# Side-chain swaps in a minibinder against a MarR-family regulator

The surface at issue on this bacterial MarR-family DNA-binding transcriptional regulator combines two helical segments with neighbouring strands and loops. It mixes small nonpolar residues and a methionine with polar and charged side chains.

Target sequence: MGSARAGMTGYLSCALAAAHRTVHQELSRKLKDEGVQVEAWRIMEAIDAESAITMGRLAEIVLLAPPTLTKLVDRMVADGLVQRQISQTDSRHVHLVLSAMGERKRDRVRQFVQAQEAALLERVGADNARMLHNALNSLAA

The starting binder, a three-helix design of 64 residues: MSEAFRRLVADARDFRNILLYRKEHGLDVDPERFREEMYEEDEDYYEEHRPLYERVFDEIERLL

Co-folded model of the target and the binder:
């Protein structure tokens, strides 16, 4: 079973897909207990990290198709986690901010993500994690 | 000004904004649900400050 699979594990693109699937599924399972999708956490972090972020910029950062992002943001707004605001300097632009409740939710969810990050660091070792992080950032540039 | 007071002001603003949003979009305006969800996030804090929160939130609902 899988001499083709054995050969495929030698490719970086295949190794990345396998690692992503494992890490993502583990985090998704942990966040499910908090009622949060991984994508919603990414949205909250992106809104916090970039002042006055627009929907277009957000879609690029969180890697979601615009219709999917719009649906999820609409749900988060209706749940009181995110608010849309009209730019004071350019009224043609609507940008996103976290509500106070959204900030607290992001902080609570962030603790689970930080725990997973610490576990990953321990599993691979600090030097390997640093080199891996640098390599991944280079590939995503 | 105390940290609890600043938190109350922010929570009150959020509460008003979500109720207005849902009203404007023809969604169910269900203030008790949002109060309960907020309470569940931090029971100790909201139980300690419950009378003040109820007075403020009741007034927000009255003005809407």
């Amino acid at each position: 079973m899988g001499s083709a699979r054995a050969g495929m594990t030698g490719y970086l693109s295949c190794a990345l897909a396998a690692a992503h699937r494992t890490v993502h599924q583990e985090l998704s399972r942990k966040l499910k207990d908090e009622g949060v999708q991984v994508e919603a956490w990414r949205i909250m972090e992106a809104i916090d990290a970039e002042s006055a972020i627009t929907m277009g910029r957000l879609a690029e950062i969180v890697l979601l198709a615009p219709p999917t992002l719009t649906k999820l943001v609409d749900r988060m707004v209706a749940d009181g986690l995110v608010q849309r605001q009209i730019s004071q300097t350019d009224s043609r632009h609507v940008h996103l901010v976290l509500s106070a409740m959204g900030e607290r939710k992001r902080d609570r969810v962030r603790q689970f993500v930080q725990a997973q990050e610490a576990a990953l660091l321990e599993r691979v070792g600090a030097d390997n994690a640093r080199m891996l992080h640098n390599a991944l950032n280079s590939l995503a540039a | 000004m105390s940290e609890a007071f600043r938190r109350l002001v922010a929570d009150a603003r959020d509460f008003r904004n979500i109720l207005l949003y849902r009203k404007e979009h023809g969604l169910d305006v269900d203030p008790e649900r949002f109060r309960e969800e907020m309470y569940e996030e931090d029971e100790d804090y909201y139980e300690e400050h419950r009378p003040l929160y109820e007075r403020v939130f009741d007034e927000i609902e009255r003005l809407l």

All structures and outcomes here are computed, and none has been checked by experiment. Each variant is made from the working design, the best so far, and compared with it. Swapped residues always belong to the binder. The starting design has no reliable placement on the target, so its contacts cannot be assigned.

## 1. Tyr21 to Leu

In helix 1, aromatic Tyr21 becomes a smaller, aliphatic leucine. The result is a predicted loss. The variant also lacks a reliable placement, so no contact explains the difference.

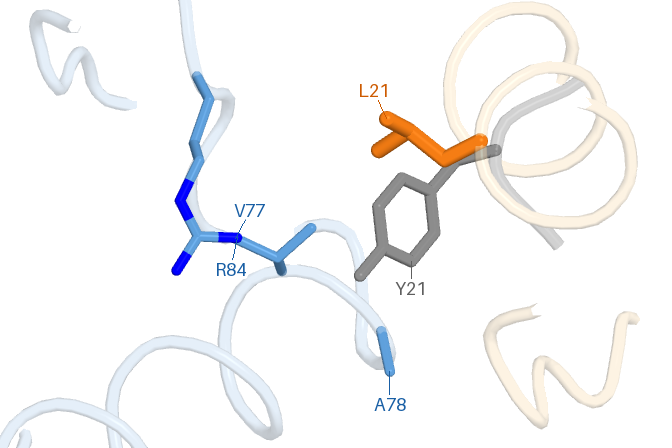
Tyr21 to Leu, with the old side chain in gray, the new one in orange, and target Val77, Ala78 and Arg84 in blue. Dashes in these pictures mark polar contacts in a single prediction; the discussion ignores those that don't recur across predictions.

## 2. Asp11 to Arg

Swapping Asp11 for arginine reverses a charge on helix 1. This is expected to hurt, and the aspartate stays. With the pose unresolved, the cause remains open.

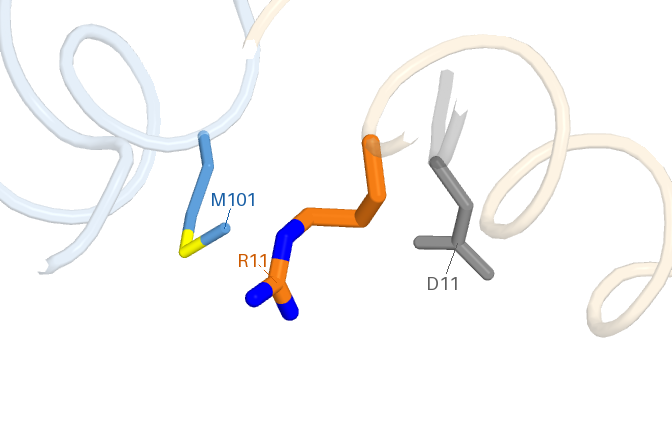
Asp11 to Arg, overlaid near target Met101.

## 3. Ile18 to Gln and Leu63 to Ala

Ile18 in helix 1 becomes polar glutamine, while Leu63 in helix 3 shrinks to alanine. The pair is inferior by the score. Removing hydrophobic bulk might weaken the helical bundle, but neither swap is isolated and no dependable pose emerges.

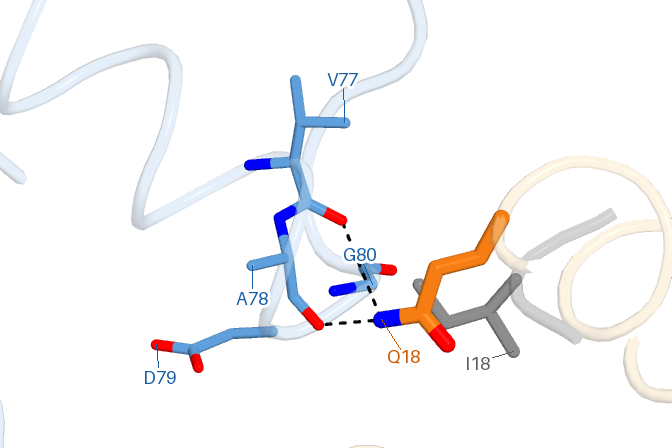
Ile18 to Gln, with target Val77, Ala78, Asp79 and Gly80.

## 4. Ile18 to Met

Branched Ile18 gives way to flexible, still nonpolar methionine. The prediction is essentially unchanged, with the placement still uncertain, and the working design keeps isoleucine.

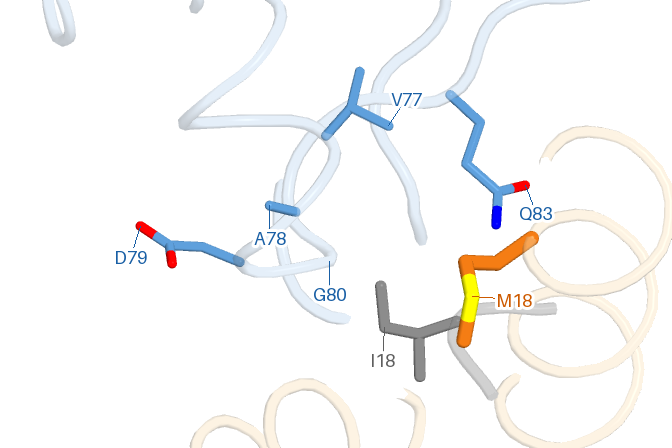
Ile18 to Met, with target Val77 through Gly80 and Gln83.

## 5. Arg7 to Val

Long, cationic Arg7 in helix 1 becomes valine. The swap is predicted to destabilize the complex. Valine's low helix propensity may contribute, although there are no trustworthy contacts to consult.

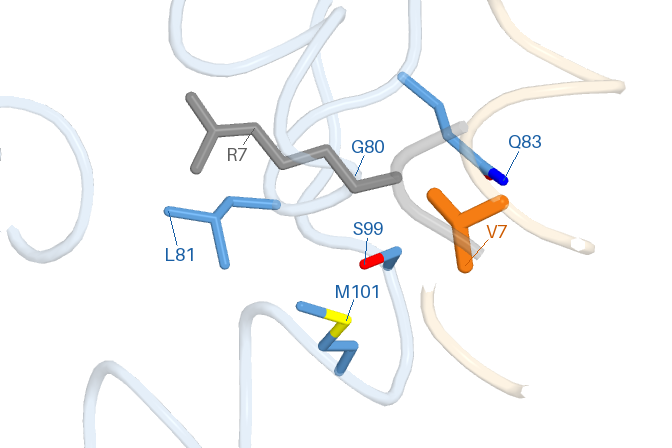
Arg7 to Val, overlaid near target Gly80, Leu81, Gln83, Ser99 and Met101.

## 6. Arg35 to Lys

In helix 2, lysine replaces Arg35, keeping the charge but removing the guanidinium group. A predicted loss follows, which the unresolved pose cannot explain.

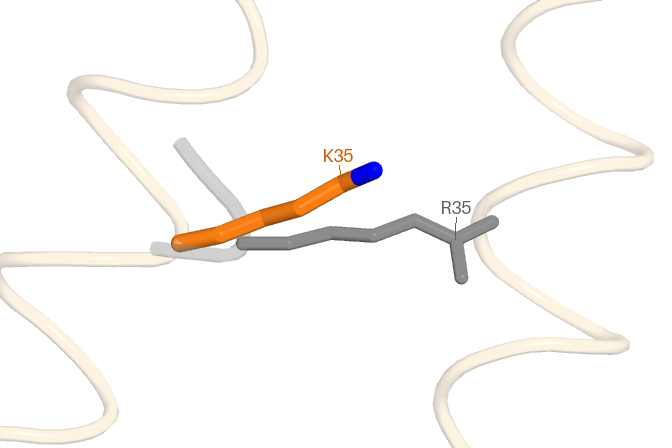
Arg35 to Lys, with no target residue near enough to draw.

## 7. Glu41 to Ser

Glu41 in helix 2, with no assignable partner, becomes a small, neutral serine. This brings a predicted gain, and the variant becomes the working design.

The binder now takes a well-defined position, with Ser41 resting against target Met101. A plausible reading is that a long, charged glutamate sits poorly beside methionine, where it would have to shed water without a compensating partner, whereas serine lets the helix approach.

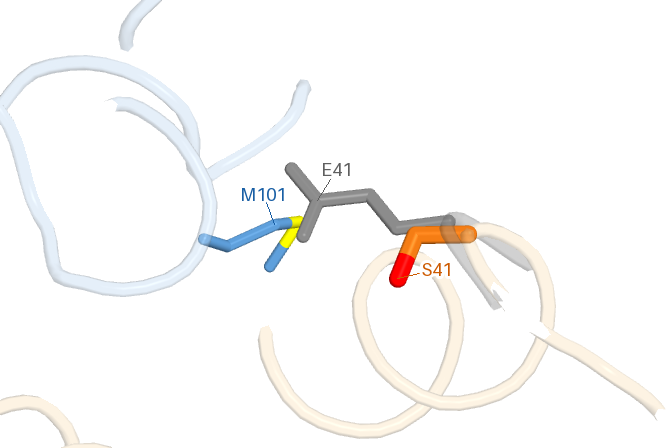
Glu41 to Ser, overlaid near target Met101.

## 8. Phe34 to Leu

Phe34 in helix 2, which lies against target Gly80 and Met101, is changed to leucine. The swap is expected to hurt. The pose becomes uncertain again, perhaps because leucine cannot cover the surface around the glycine as a broad, flat ring does.

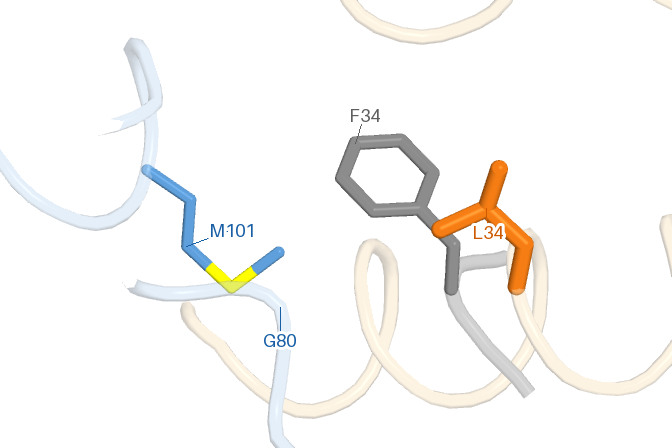
Phe34 to Leu, overlaid on the earlier pose with target Gly80 and Met101.

## 9. Tyr21 to Leu alongside Ser41

Leucine again replaces Tyr21, which in this working design only grazes target Arg84. The predicted loss is large, and the binder no longer has a clear placement. So slight a contact does not explain the effect, but leucine is now disfavored in two backgrounds.

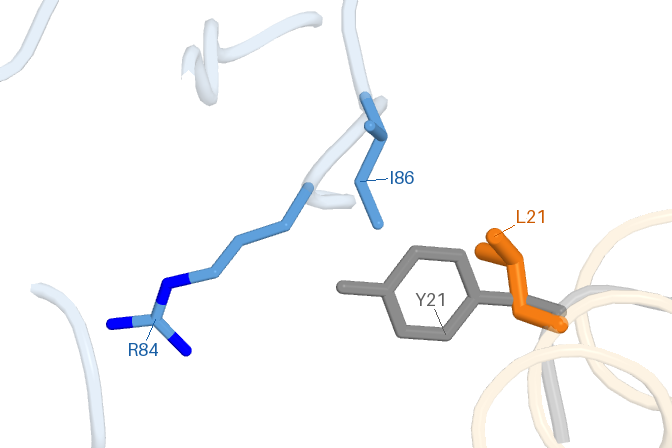
Tyr21 to Leu, overlaid on the earlier pose with target Arg84 and Ile86.

## 10. Phe34 to Tyr

Tyrosine adds a hydroxyl to the Phe34 ring that covers target Gly80 and Met101. This is predicted to destabilize the complex severely, and no reliable pose remains. Together with the leucine result, it suggests that the site prefers an aromatic ring without the extra length and polarity of a hydroxyl.

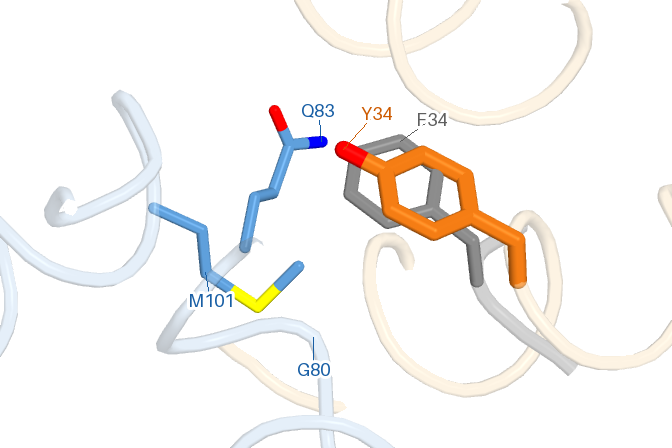
Phe34 to Tyr, overlaid on the earlier pose with target Gly80, Gln83 and Met101.

## 11. Arg7 to Glu and Ile18 to Leu

Arg7, lying against target Arg104 despite their like charges, becomes glutamate, and Ile18, which brushes target Gln83, becomes leucine. The variant is far inferior by the score and cannot be placed with confidence.

Charge alone would favor glutamate here. The arginine's packing may matter more than its repulsion, or the isoleucine's shape may be needed, and the paired swaps cannot separate these possibilities.

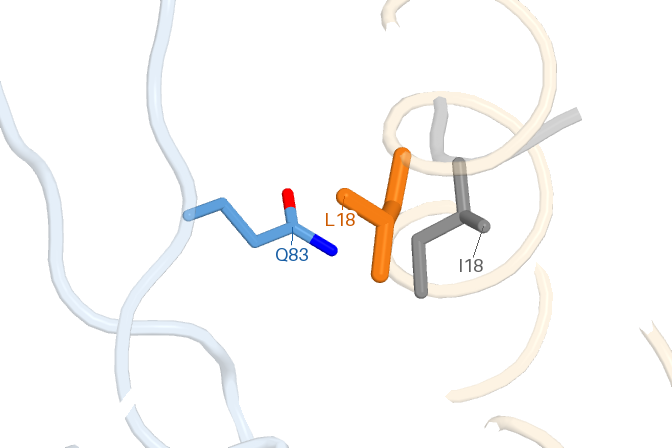
Ile18 to Leu, overlaid on the earlier pose with target Gln83.

## 12. Asp11 to Val and Phe34 to Tyr

Valine replaces Asp11, which forms a salt bridge with target Arg104, and tyrosine replaces Phe34 beside target Gly80 and Met101. Together they give a large predicted loss and an undefined pose. Because the tyrosine swap is very damaging alone, the cost of removing the salt bridge is unknown.

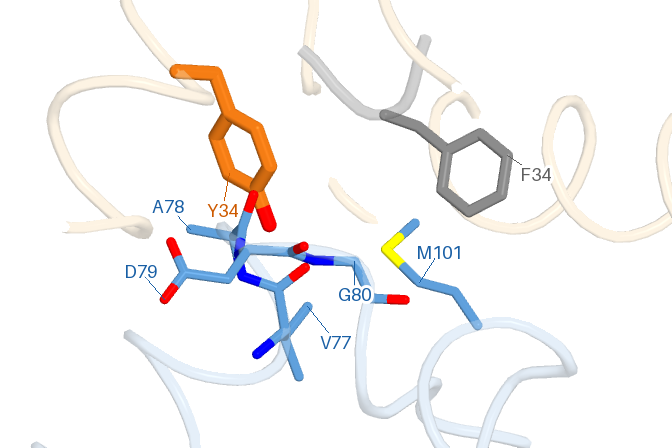
Phe34 to Tyr, overlaid on the earlier pose with target Val77 through Gly80 and Met101.

## 13. Asp14 to Gly and Tyr21 to Glu

Asp14 in helix 1 becomes glycine, and Tyr21 becomes glutamate. The aspartate contacts target Ser99 and makes backbone-mediated hydrogen bonds with target Gln83 and Ala100, while the tyrosine skims target Arg84. The combination is expected to hurt badly.

The placement is again unreliable. Glycine removes a hydrogen-bonding side chain and tends to loosen helices, but replacing Tyr21 has been costly by itself, so either swap could be responsible.

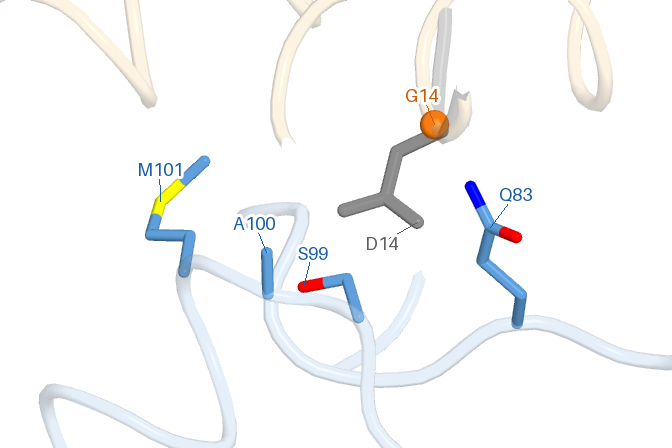
Asp14 to Gly, overlaid on the earlier pose with target Gln83, Ser99, Ala100 and Met101.

## 14. Ala10 to Arg and Asn17 to Tyr

On one face of helix 1, Ala10 becomes arginine and Asn17 becomes tyrosine. The old residues scarcely reach target Ala100 and Gln83, respectively. The pair is predicted to stabilize the complex greatly, and both swaps join Ser41 in the working design.

Arg10 forms a salt bridge with target Glu103, hydrogen-bonds to the backbone of target Leu98 and lies against target Ala100. Tyr17 rests on target Gln83 and hydrogen-bonds to the backbone of target Arg84. Binder Ile18 also gains contact with target Ala78. The longer side chains probably span gaps that the short ones leave open, each offering a packing surface and a polar tip. Their separate contributions are unknown.

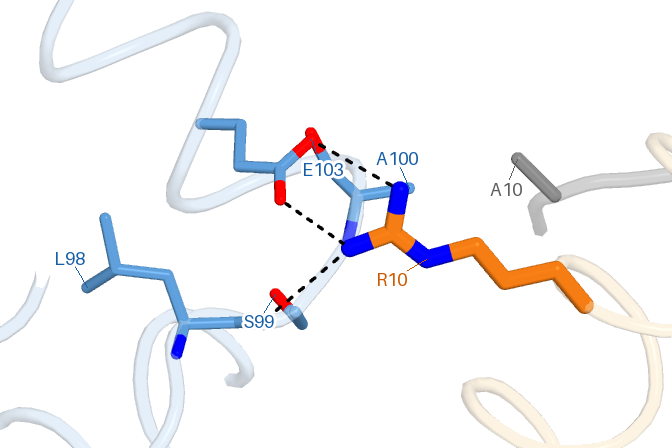
Ala10 to Arg, with target Leu98, Ser99, Ala100 and Glu103.

## 15. Tyr21 to Phe and Leu27 to Lys

Tyr21, now seated on target Val77 and Ala78, becomes phenylalanine, and loop residue Leu27, at the fringe of target Ala78, becomes lysine. A large predicted loss results, with no dependable pose. The missing hydroxyl or the new charge near a nonpolar patch could be the cause.

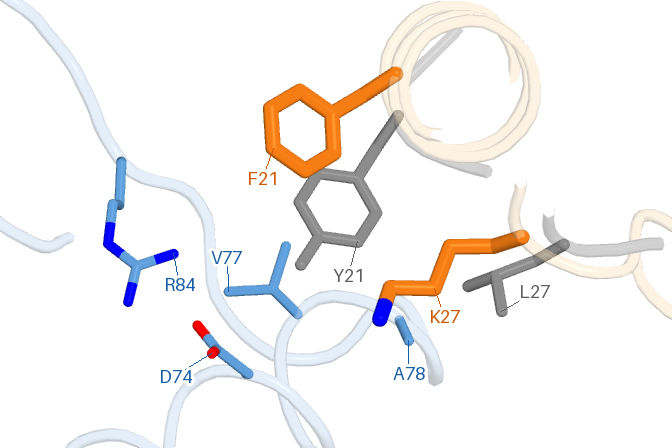
Tyr21 to Phe and Leu27 to Lys, overlaid on the earlier pose with target Asp74, Val77, Ala78 and Arg84.

## 16. Tyr21 to Trp and Glu37 to Phe

Tryptophan replaces Tyr21 over target Val77 and Ala78, and phenylalanine replaces Glu37 in helix 2, which lightly contacts target Asp79 and Met101. By the score, this variant is far inferior.

Trp21 packs against target Val77 alone, while Phe37 settles on target Asp79 and Met101. Binder Phe34 shifts from target Asp79 to Gly80 and Met101, and binder Arg10 and Arg22 lose their hydrogen bonds to the target backbone at Leu98 and Ala78, respectively. The added bulk seems to displace the binder, trading well-aligned hydrogen bonds for less useful packing.

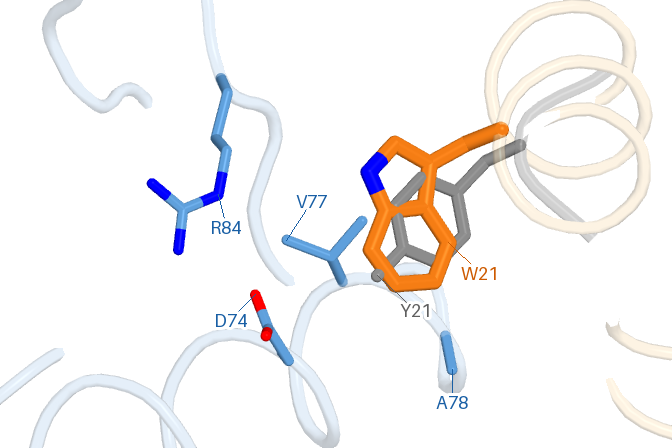
Tyr21 to Trp, with target Asp74, Val77, Ala78 and Arg84.

## What the target asks of a binder

The best design is variant 14, which carries Ala10 to Arg, Asn17 to Tyr and Glu41 to Ser. It shows a large predicted gain over the start and has a confidently modelled interface.

Final sequence: MSEAFRRLVRDARDFRYILLYRKEHGLDVDPERFREEMYESDEDYYEEHRPLYERVFDEIERLL

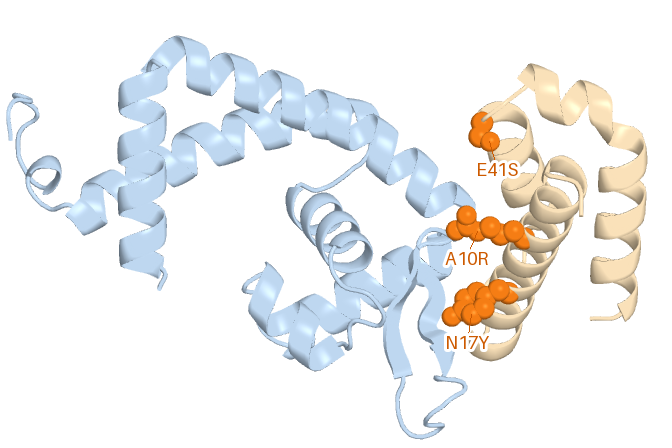
The final complex, with the target in pale blue, the binder in pale orange and the side chains that differ from the start as orange spheres.

The predictions favor an interface carried mainly by helix 1. Long side chains with hydrogen-bonding tips, Arg10 and Tyr17, reach the backbone of the target's strands, with Asp14 bonding to target Gln83 and Ala100 between them. Binder Arg10 and Asp11 complement the charges of target Glu103 and Arg104. Further along, Ile18 and Tyr21 supply nonpolar surface over target Val77, Ala78 and Gly80, and Arg22 bonds to the target backbone.

On helix 2, the favored residues are a small, neutral serine at position 41 beside target Met101 and a phenylalanine at position 34. Binder Arg33 pairs with target Asp79, and Tyr46 in helix 3 hydrogen-bonds to target Arg104, although no variant probes either.

The predictions argue against leucine at position 21 and against leucine or tyrosine at position 34. They also favor keeping Arg7, despite its like-charged neighbour, and Asp11. On the weaker evidence of paired swaps, they discourage removing the Asp14 side chain or crowding positions 21 and 37 with bulkier residues.